The target is acetolactate synthase from Roseobacteraceae.

Target sequence: MCAAMLLLASPLAAAEVPSGQEVVLHEVLVDAQETVTWLRFRFLTPQIAAGATQVSFDVAGQDMLHLCETVALPYIDEYTLSGDKVVISFMDRITEFGQPDPDAVQYFESFRPENGVCMWDEF

Starting minibinder: MAKKLAKKFVEDMKKDGKINKPITKKEVLSVLSLFFSIPEEKLEESEDGKALVKEALKEFKKELKKK

Backbone model:
């Protein structure tokens, strides 16, 4: 039986994104506010760290859109999560939620999911 | 710490072109929560969070006046 061989084509440990940077999903949070629920997807992305090879916020924007559509939306469907907006967060080092790190580089974008795509949202 | 974080926040908001209209305290809370990965409740209730909100509003208004 070839069932085991069909499982050998596992995806990479890091998610694939347009820039080619390393991206690892660190944490998923349901952040229910009074009038909106944010579904926060926090990714470790070491290459946004300051330096000569830094992936800039503008370049990372397309990566975040890609992750929203290819990681976040499937995750939401698989786990039947309820929320109004998807927040994609990048951090150059692991930071604890609720513990700001002024030395960490962090990017974020907020998206509104519509019909299987992520629409850019202004917050 | 609050002044450093507030300046970082406003610098990034300026870079994104988001300093173009007045912002409410509620809106600052939401954006700070997203930008720094902090629960809004912590920003409202802790002394460090309150200081950050105060400094962020101050810096945002200062930057808006430059337009």
């Amino acid at each position: 039986m070839c069932a085991a061989m069909l499982l050998l084509a596992s995806p990479l440990a890091a998610a694939e994104v347009p820039s080619g940077q390393e991206v690892v999903l660190h944490e998923v949070l349901v952040d229910a506010q009074e009038t909106v629920t944010w579904l926060r997807f926090r990714f470790l992305t070491p290459q946004i760290a300051a330096g000569a090879t830094q992936v800039s916020f503008d370049v990372a924007g397309q990566d975040m859109l890609h992750l929203c559509e290819t990681v976040a939306l499937p995750y939401i469907d698989e786990y039947t999560l309820s929320g109004d907006k998807v927040v994609i967060s990048f951090m150059d080092r692991i930071t604890e939620f609720g513990q700001p790190d002024p030395d960490a580089v962090q990017y974020f974008e907020s998206f509104r999911p519509e019909n299987g795509v992520c629409m850019w949202d202004e917050f | 710490m609050a002044k450093k974080l507030a300046k970082k926040f406003v610098e990034d908001m300026k870079k994104d072109g988001k300093i173009n209209k007045p912002i409410t305290k509620k809106e600052v809370l939401s954006v700070l929560s997203l930008f720094f990965s902090i629960p809004e409740e912590k920003l409202e209730e802790s002394e460090d969070g309150k200081a950050l909100v105060k400094e962020a509003l101050k810096e945002f208004k200062k930057e808006l006046k430059k337009k």

All structures and effects on binding described here come from computational predictions of the interface, not from measurements.

## Design 1: I38F/E40Y

Predicted binding after I38F/E40Y is worse than that of the starting design, which remains the current lead. Binder I38, in the loop after helix 2, rests on target P100, and E40 in helix 3 lies against target Q33. The variant cannot be placed reliably, so the cost could come from either aromatic ring or both.

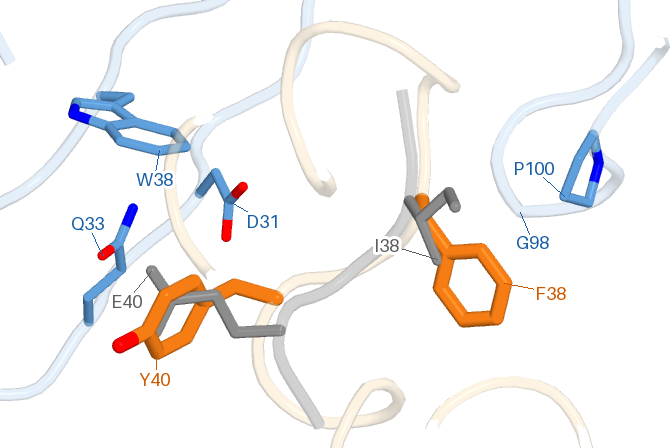
I38F/E40Y near target Q33, W38 and P100, with old side chains gray, new ones orange and target residues blue. Dashes in these pictures mark polar contacts in a single prediction; only those that persist from model to model count as bonds in the text.

## Design 2: L34V

Following L34V, the modelled complex shows impaired binding. Binder L34 reaches from helix 2 into a hydrophobic patch formed by target W38, V87, F108 and F123. The variant's pose is uncertain, but valine, shorter and branched closer to the backbone, probably fills that patch less well.

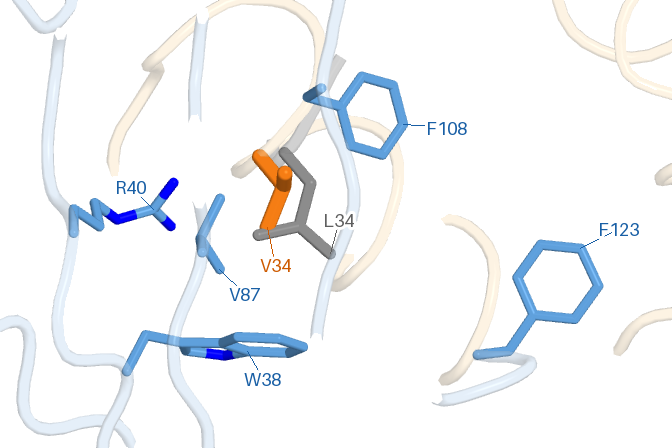
L34V among target W38, V87, F108 and F123.

## Design 3: F36S/E41L

In the prediction, F36S/E41L appears to compromise binding. Binder F36 in helix 2 only grazes target P100 and Q106, as E41 in helix 3 does target Q33. These marginal contacts do not explain the loss, and the variant has no dependable pose to inspect.

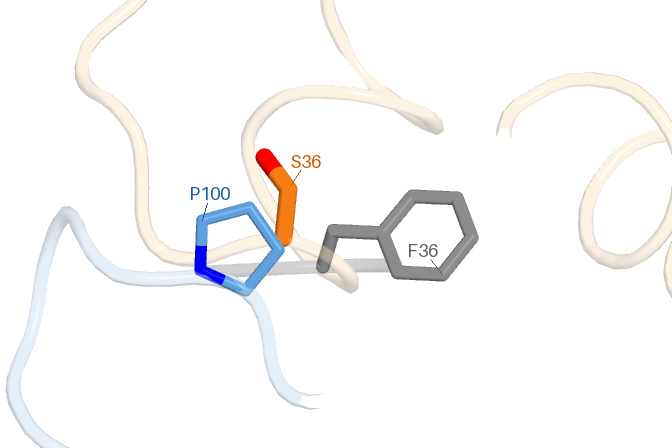
F36S beside target P100, with the variant superimposed on the earlier design's pose.

## Design 4: K15R

K15R is predicted to be strongly affinity-enhancing and becomes the current lead. The lysine in binder helix 1 has no consistent partner, whereas arginine hydrogen-bonds to the backbone of target Q106 and lies against Y107. Its long reach and flat guanidinium group plausibly allow both at once. Binder F35 also picks up target Q106, and binder K18 moves from target F123 to F108.

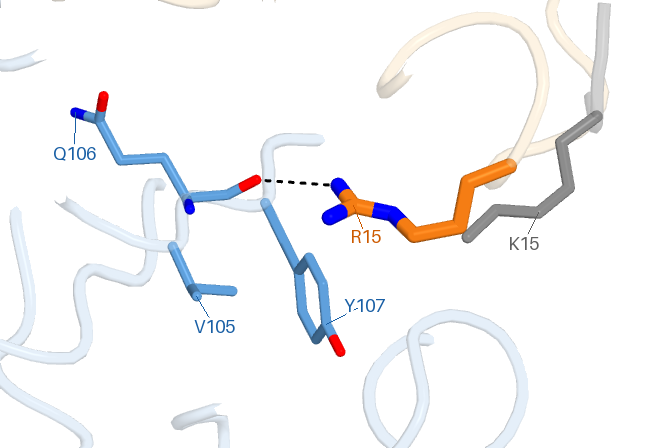
K15R alongside target V105, Q106 and Y107.

## Design 5: S33W/F35W

S33W/F35W pushes predicted binding sharply downward. On binder helix 2, S33 hydrogen-bonds to target R40 through both backbone and side chain, while F35 sits against target Q106 and F108. Tryptophan removes the serine hydroxyl and may crowd either site, but with no trustworthy pose and paired mutations, the cause stays open.

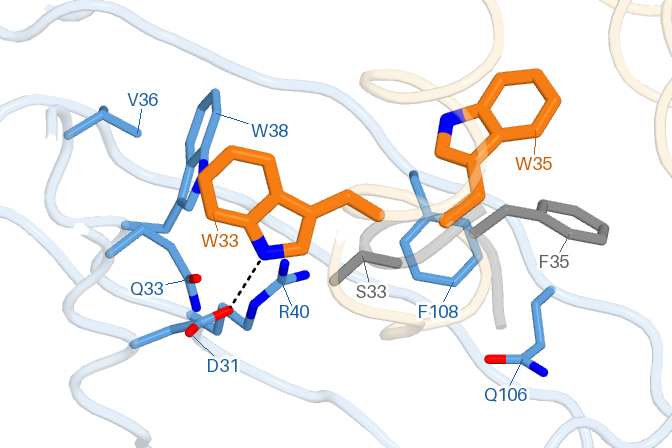
S33W/F35W with target W38, R40, Q106 and F108.

## Design 6: F35R

For F35R, the prediction is a large impairment. Arginine still touches target F108 but gives up Q106. Binder K8 and R15 also lose their hydrogen bonds to the target backbone at A104 and Q106. A charge next to the F108 ring seems a poor fit, with consequences that spread to helix 1.

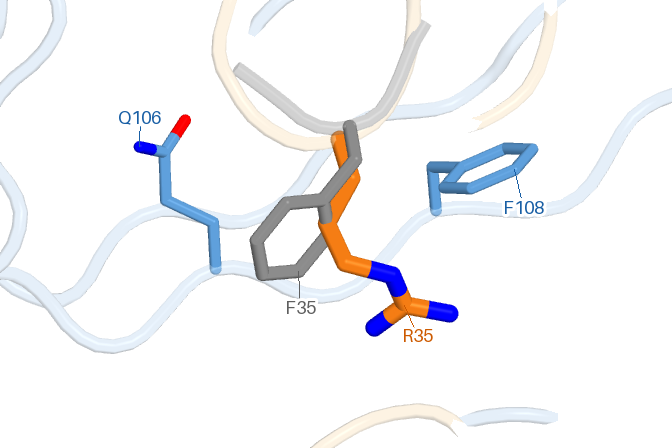
F35R next to target Q106 and F108.

## Design 7: S30I

Computed binding after S30I is far better than that of the current lead, so it is carried forward with K15R. This helix 2 position meets target W38 before and after, but isoleucine presumably covers the indole better than a small, polar serine does. Binder E40 and E41 also gain hydrogen bonds to target W38 and Q33, respectively.

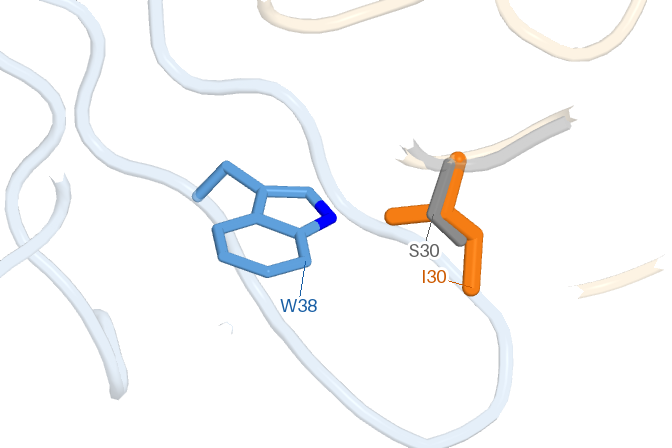
S30I beside target W38.

## Design 8: D16K/F35L

Following D16K/F35L, the modelled complex shows improved binding, and both mutations join the current lead. In binder helix 1, K16 keeps the contact with target F57 and adds a hydrogen bond to the F108 backbone, which suits a long donor side chain. Binder L35 retains target Q106 and F108.

Elsewhere, binder R15 gains target F57 and binder K4 forms a salt bridge with target D103, while binder K18 leaves target F57 and F108. Neither mutation is tested alone, so the gain belongs to the pair.

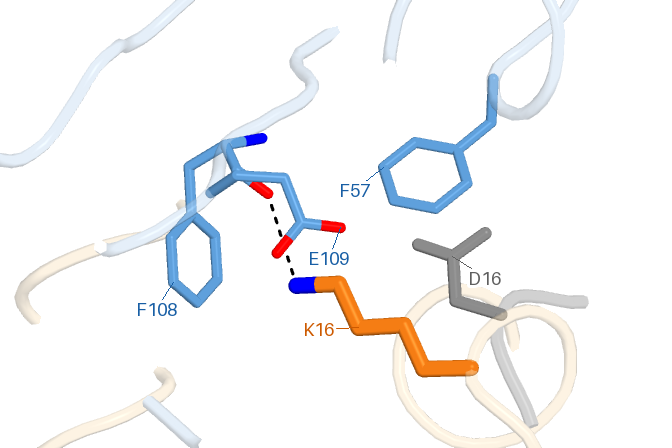
D16K near target F57, F108 and E109, with the old binder superimposed on the new pose.

## Design 9: L34S/S37P

As modelled, L34S/S37P appears to compromise binding severely. Binder S34 hydrogen-bonds to target R40 and keeps F108, but abandons W38, V87 and F123. In the binder loop, proline preserves the contacts with target F97 and G98, yet without a hydroxyl it merely touches R42 where serine makes a hydrogen bond. Emptying the hydrophobic patch fits the L34V result, though proline may contribute.

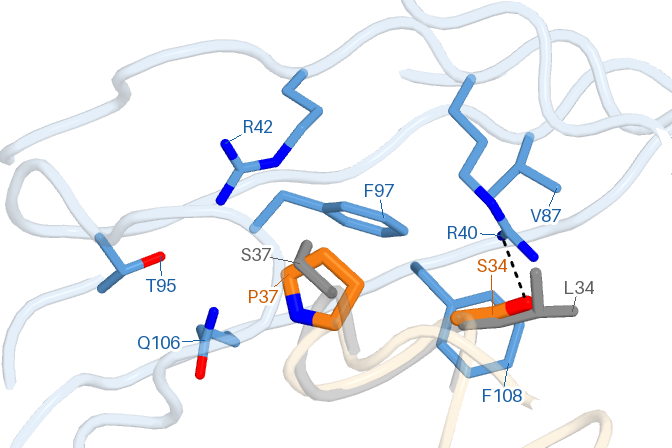
L34S/S37P among target R40, R42, V87, F97 and F108.

## Design 10: K16Y/I38D

K16Y/I38D is computed to be strongly affinity-reducing. Tyrosine stays on target F57 but lacks the hydrogen bond to the F108 backbone, and neighbouring binder R15 lets go of target Q106 and Y107. Binder D38 brings a carboxylate against target G98 and P100, neither of which offers a countercharge. Either change could be responsible.

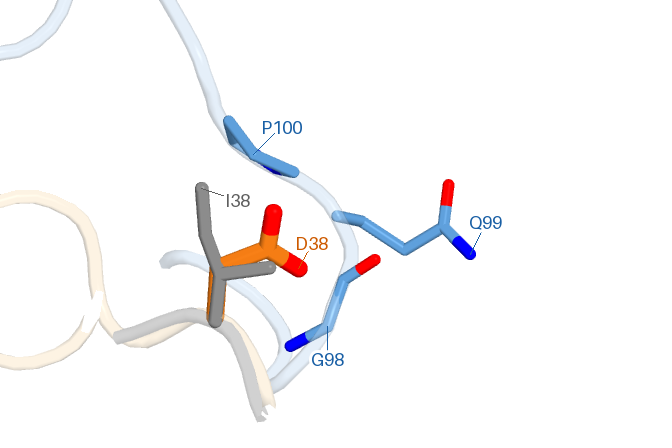
I38D beside target G98, Q99 and P100.

## Design 11: F36Y

F36Y moves predicted binding downward. Both rings only brush target P100 and Q106, although binder P39 loses touch with target G98 in the variant. The added hydroxyl may disturb the adjoining loop, but the contacts offer little explanation.

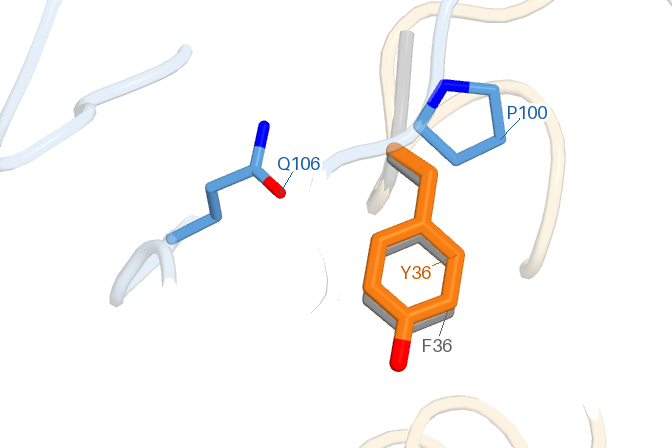
F36Y near target P100 and Q106.

## Design 12: K8R/L34V

The expected effect of K8R/L34V is a large impairment. In binder helix 1, R8 keeps the lysine's hydrogen bonds to the backbone of target P102 and A104 and adds contact with D103. Binder V34 holds target F108 and F123 but no longer reaches W38 or V87. L34V is unfavourable alone, making it the likelier cause, although K8R may add to the loss.

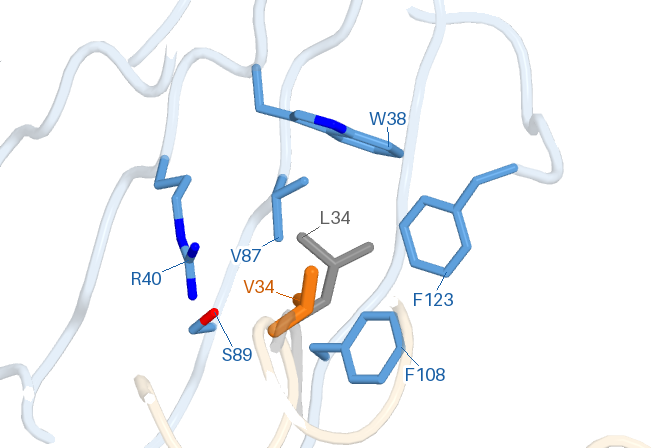
L34V with target W38, R40, V87, F108 and F123.

## Design 13: P39F

Predicted binding after P39F is far worse than that of the current lead. Binder P39 lies against target F97 and G98, and the variant cannot be positioned with confidence. Proline's compact, rigid ring may help shape the binder loop for that surface.

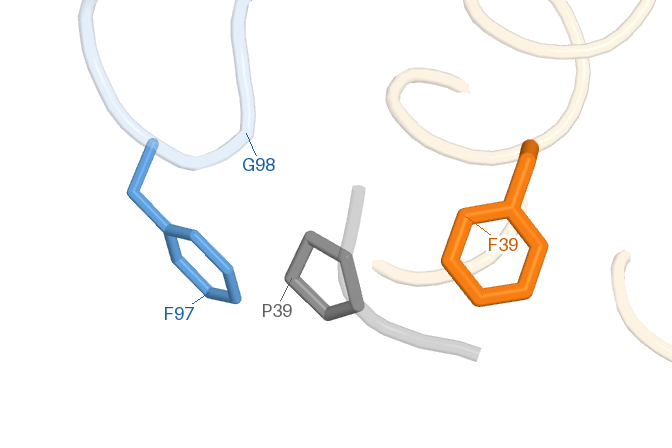
P39F by target F97 and G98, with the variant overlaid on the earlier design's pose.

## Design 14: L35K

Following L35K, the modelled complex shows impaired binding. Lysine keeps target F108 and hydrogen-bonds to the Q106 backbone, while binder R15 loses its own bond there and its contact with target Y107. New contacts from binder K16, including a salt bridge to target E109, do not compensate. As with F35R, a positive charge here seems to unseat R15.

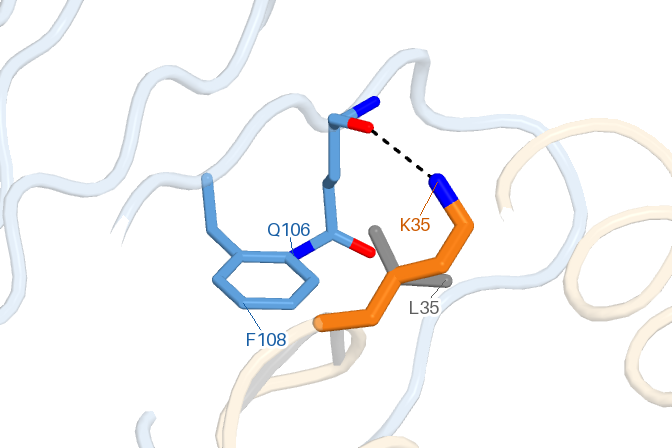
L35K next to target Q106 and F108.

## Design 15: I38L

In the prediction, I38L appears neutral, and it is not kept. Leucine maintains the binder loop's contact with target P100 and also touches G98. Either aliphatic isomer seems adequate against the proline ring.

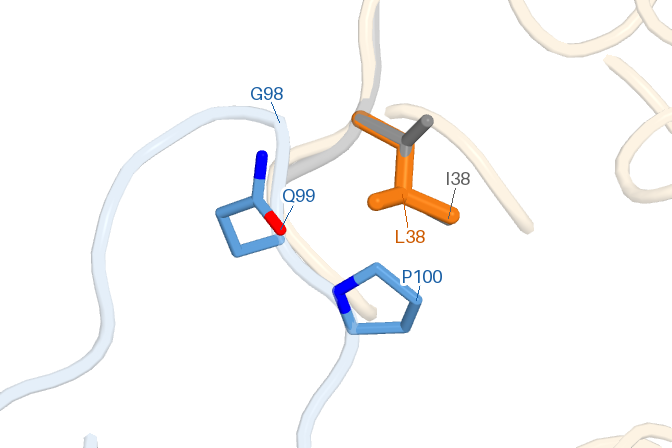
I38L alongside target G98, Q99 and P100.

## Design 16: E40L

E40L is computed to be affinity-neutral, leaving the current lead unchanged. Both side chains lean from helix 3 onto target Q33, suggesting that this contact does not need the carboxylate.

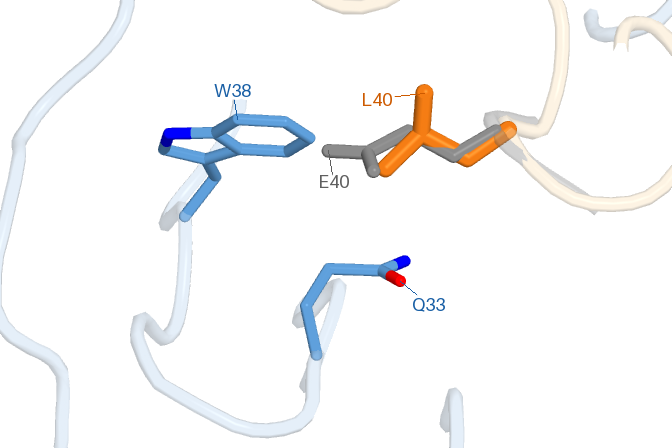
E40L near target Q33 and W38.

## Design 17: V31A

V31A leaves predicted binding about where it is and is not carried forward. On binder helix 2, valine touches target F108, whereas alanine touches F123. Size apparently matters less here than at binder position 34.

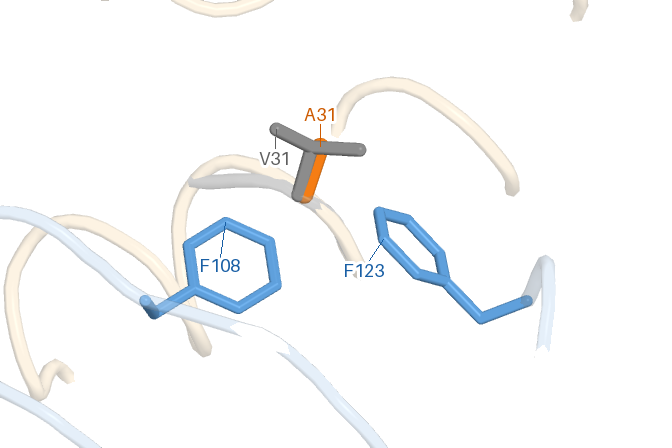
V31A with target F108 and F123.

## Design 18: K4E

K4E is predicted to be a wash, so the current lead stands. This helix 1 position stays against target P102 but loses its salt bridge to D103. Tolerance of a charge reversal suggests that the bridge contributes little, as is common for ion pairs exposed to water.

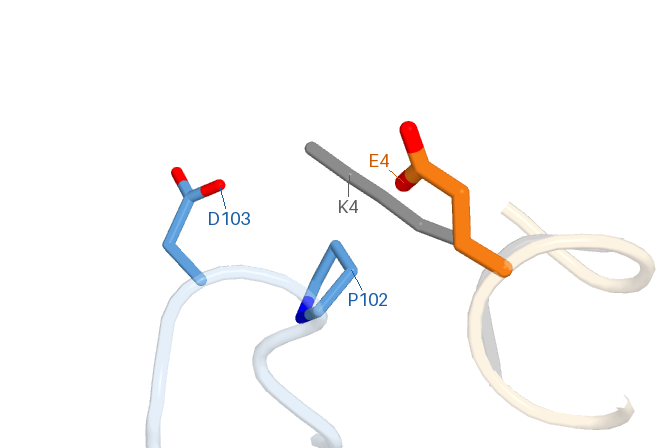
K4E beside target P102 and D103.

## What the target wants

The best design overall is design 8, carrying K15R/D16K/S30I/F35L. Its interface is modelled with confidence, and its predicted binding is far better than that of the start.

Final sequence: MAKKLAKKFVEDMKRKGKINKPITKKEVLIVLSLLFSIPEEKLEESEDGKALVKEALKEFKKELKKK

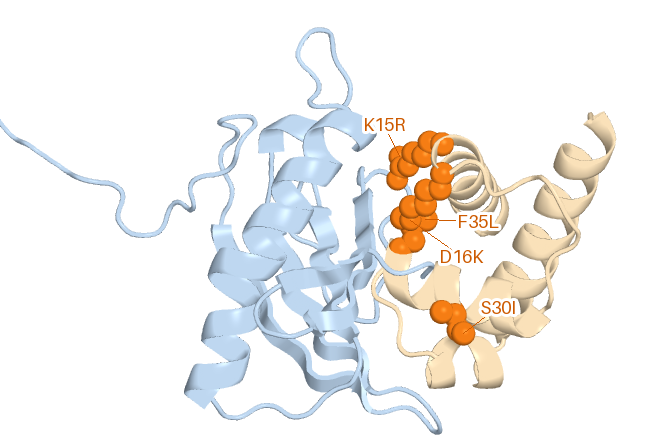
The final complex, with the target pale blue, the binder pale orange and side chains that differ from the start as orange spheres.

The predictions favour a hydrophobic face on binder helix 2: isoleucine at 30 against target W38, leucine at 34 spanning target W38, V87, F108 and F123, and a nonpolar residue such as leucine at 35. Shortening 34 or putting a positive charge at 35 is disfavoured.

On helix 1, they favour long hydrogen-bond donors that reach the target backbone. The clearest case is binder R15, which engages target Q106 and Y107. Binder K16, bonded to target F108, fits the same pattern, though its evidence comes only from paired mutations.

Around the binder loop, they favour keeping F36 over tyrosine and P39 over phenylalanine, with isoleucine or leucine at 38. Binder S33 and S37, which hydrogen-bond to target R40 and R42, also look worth preserving, again on paired evidence. Binder positions 4, 31 and 40 accept the single mutations tried with little predicted change in binding.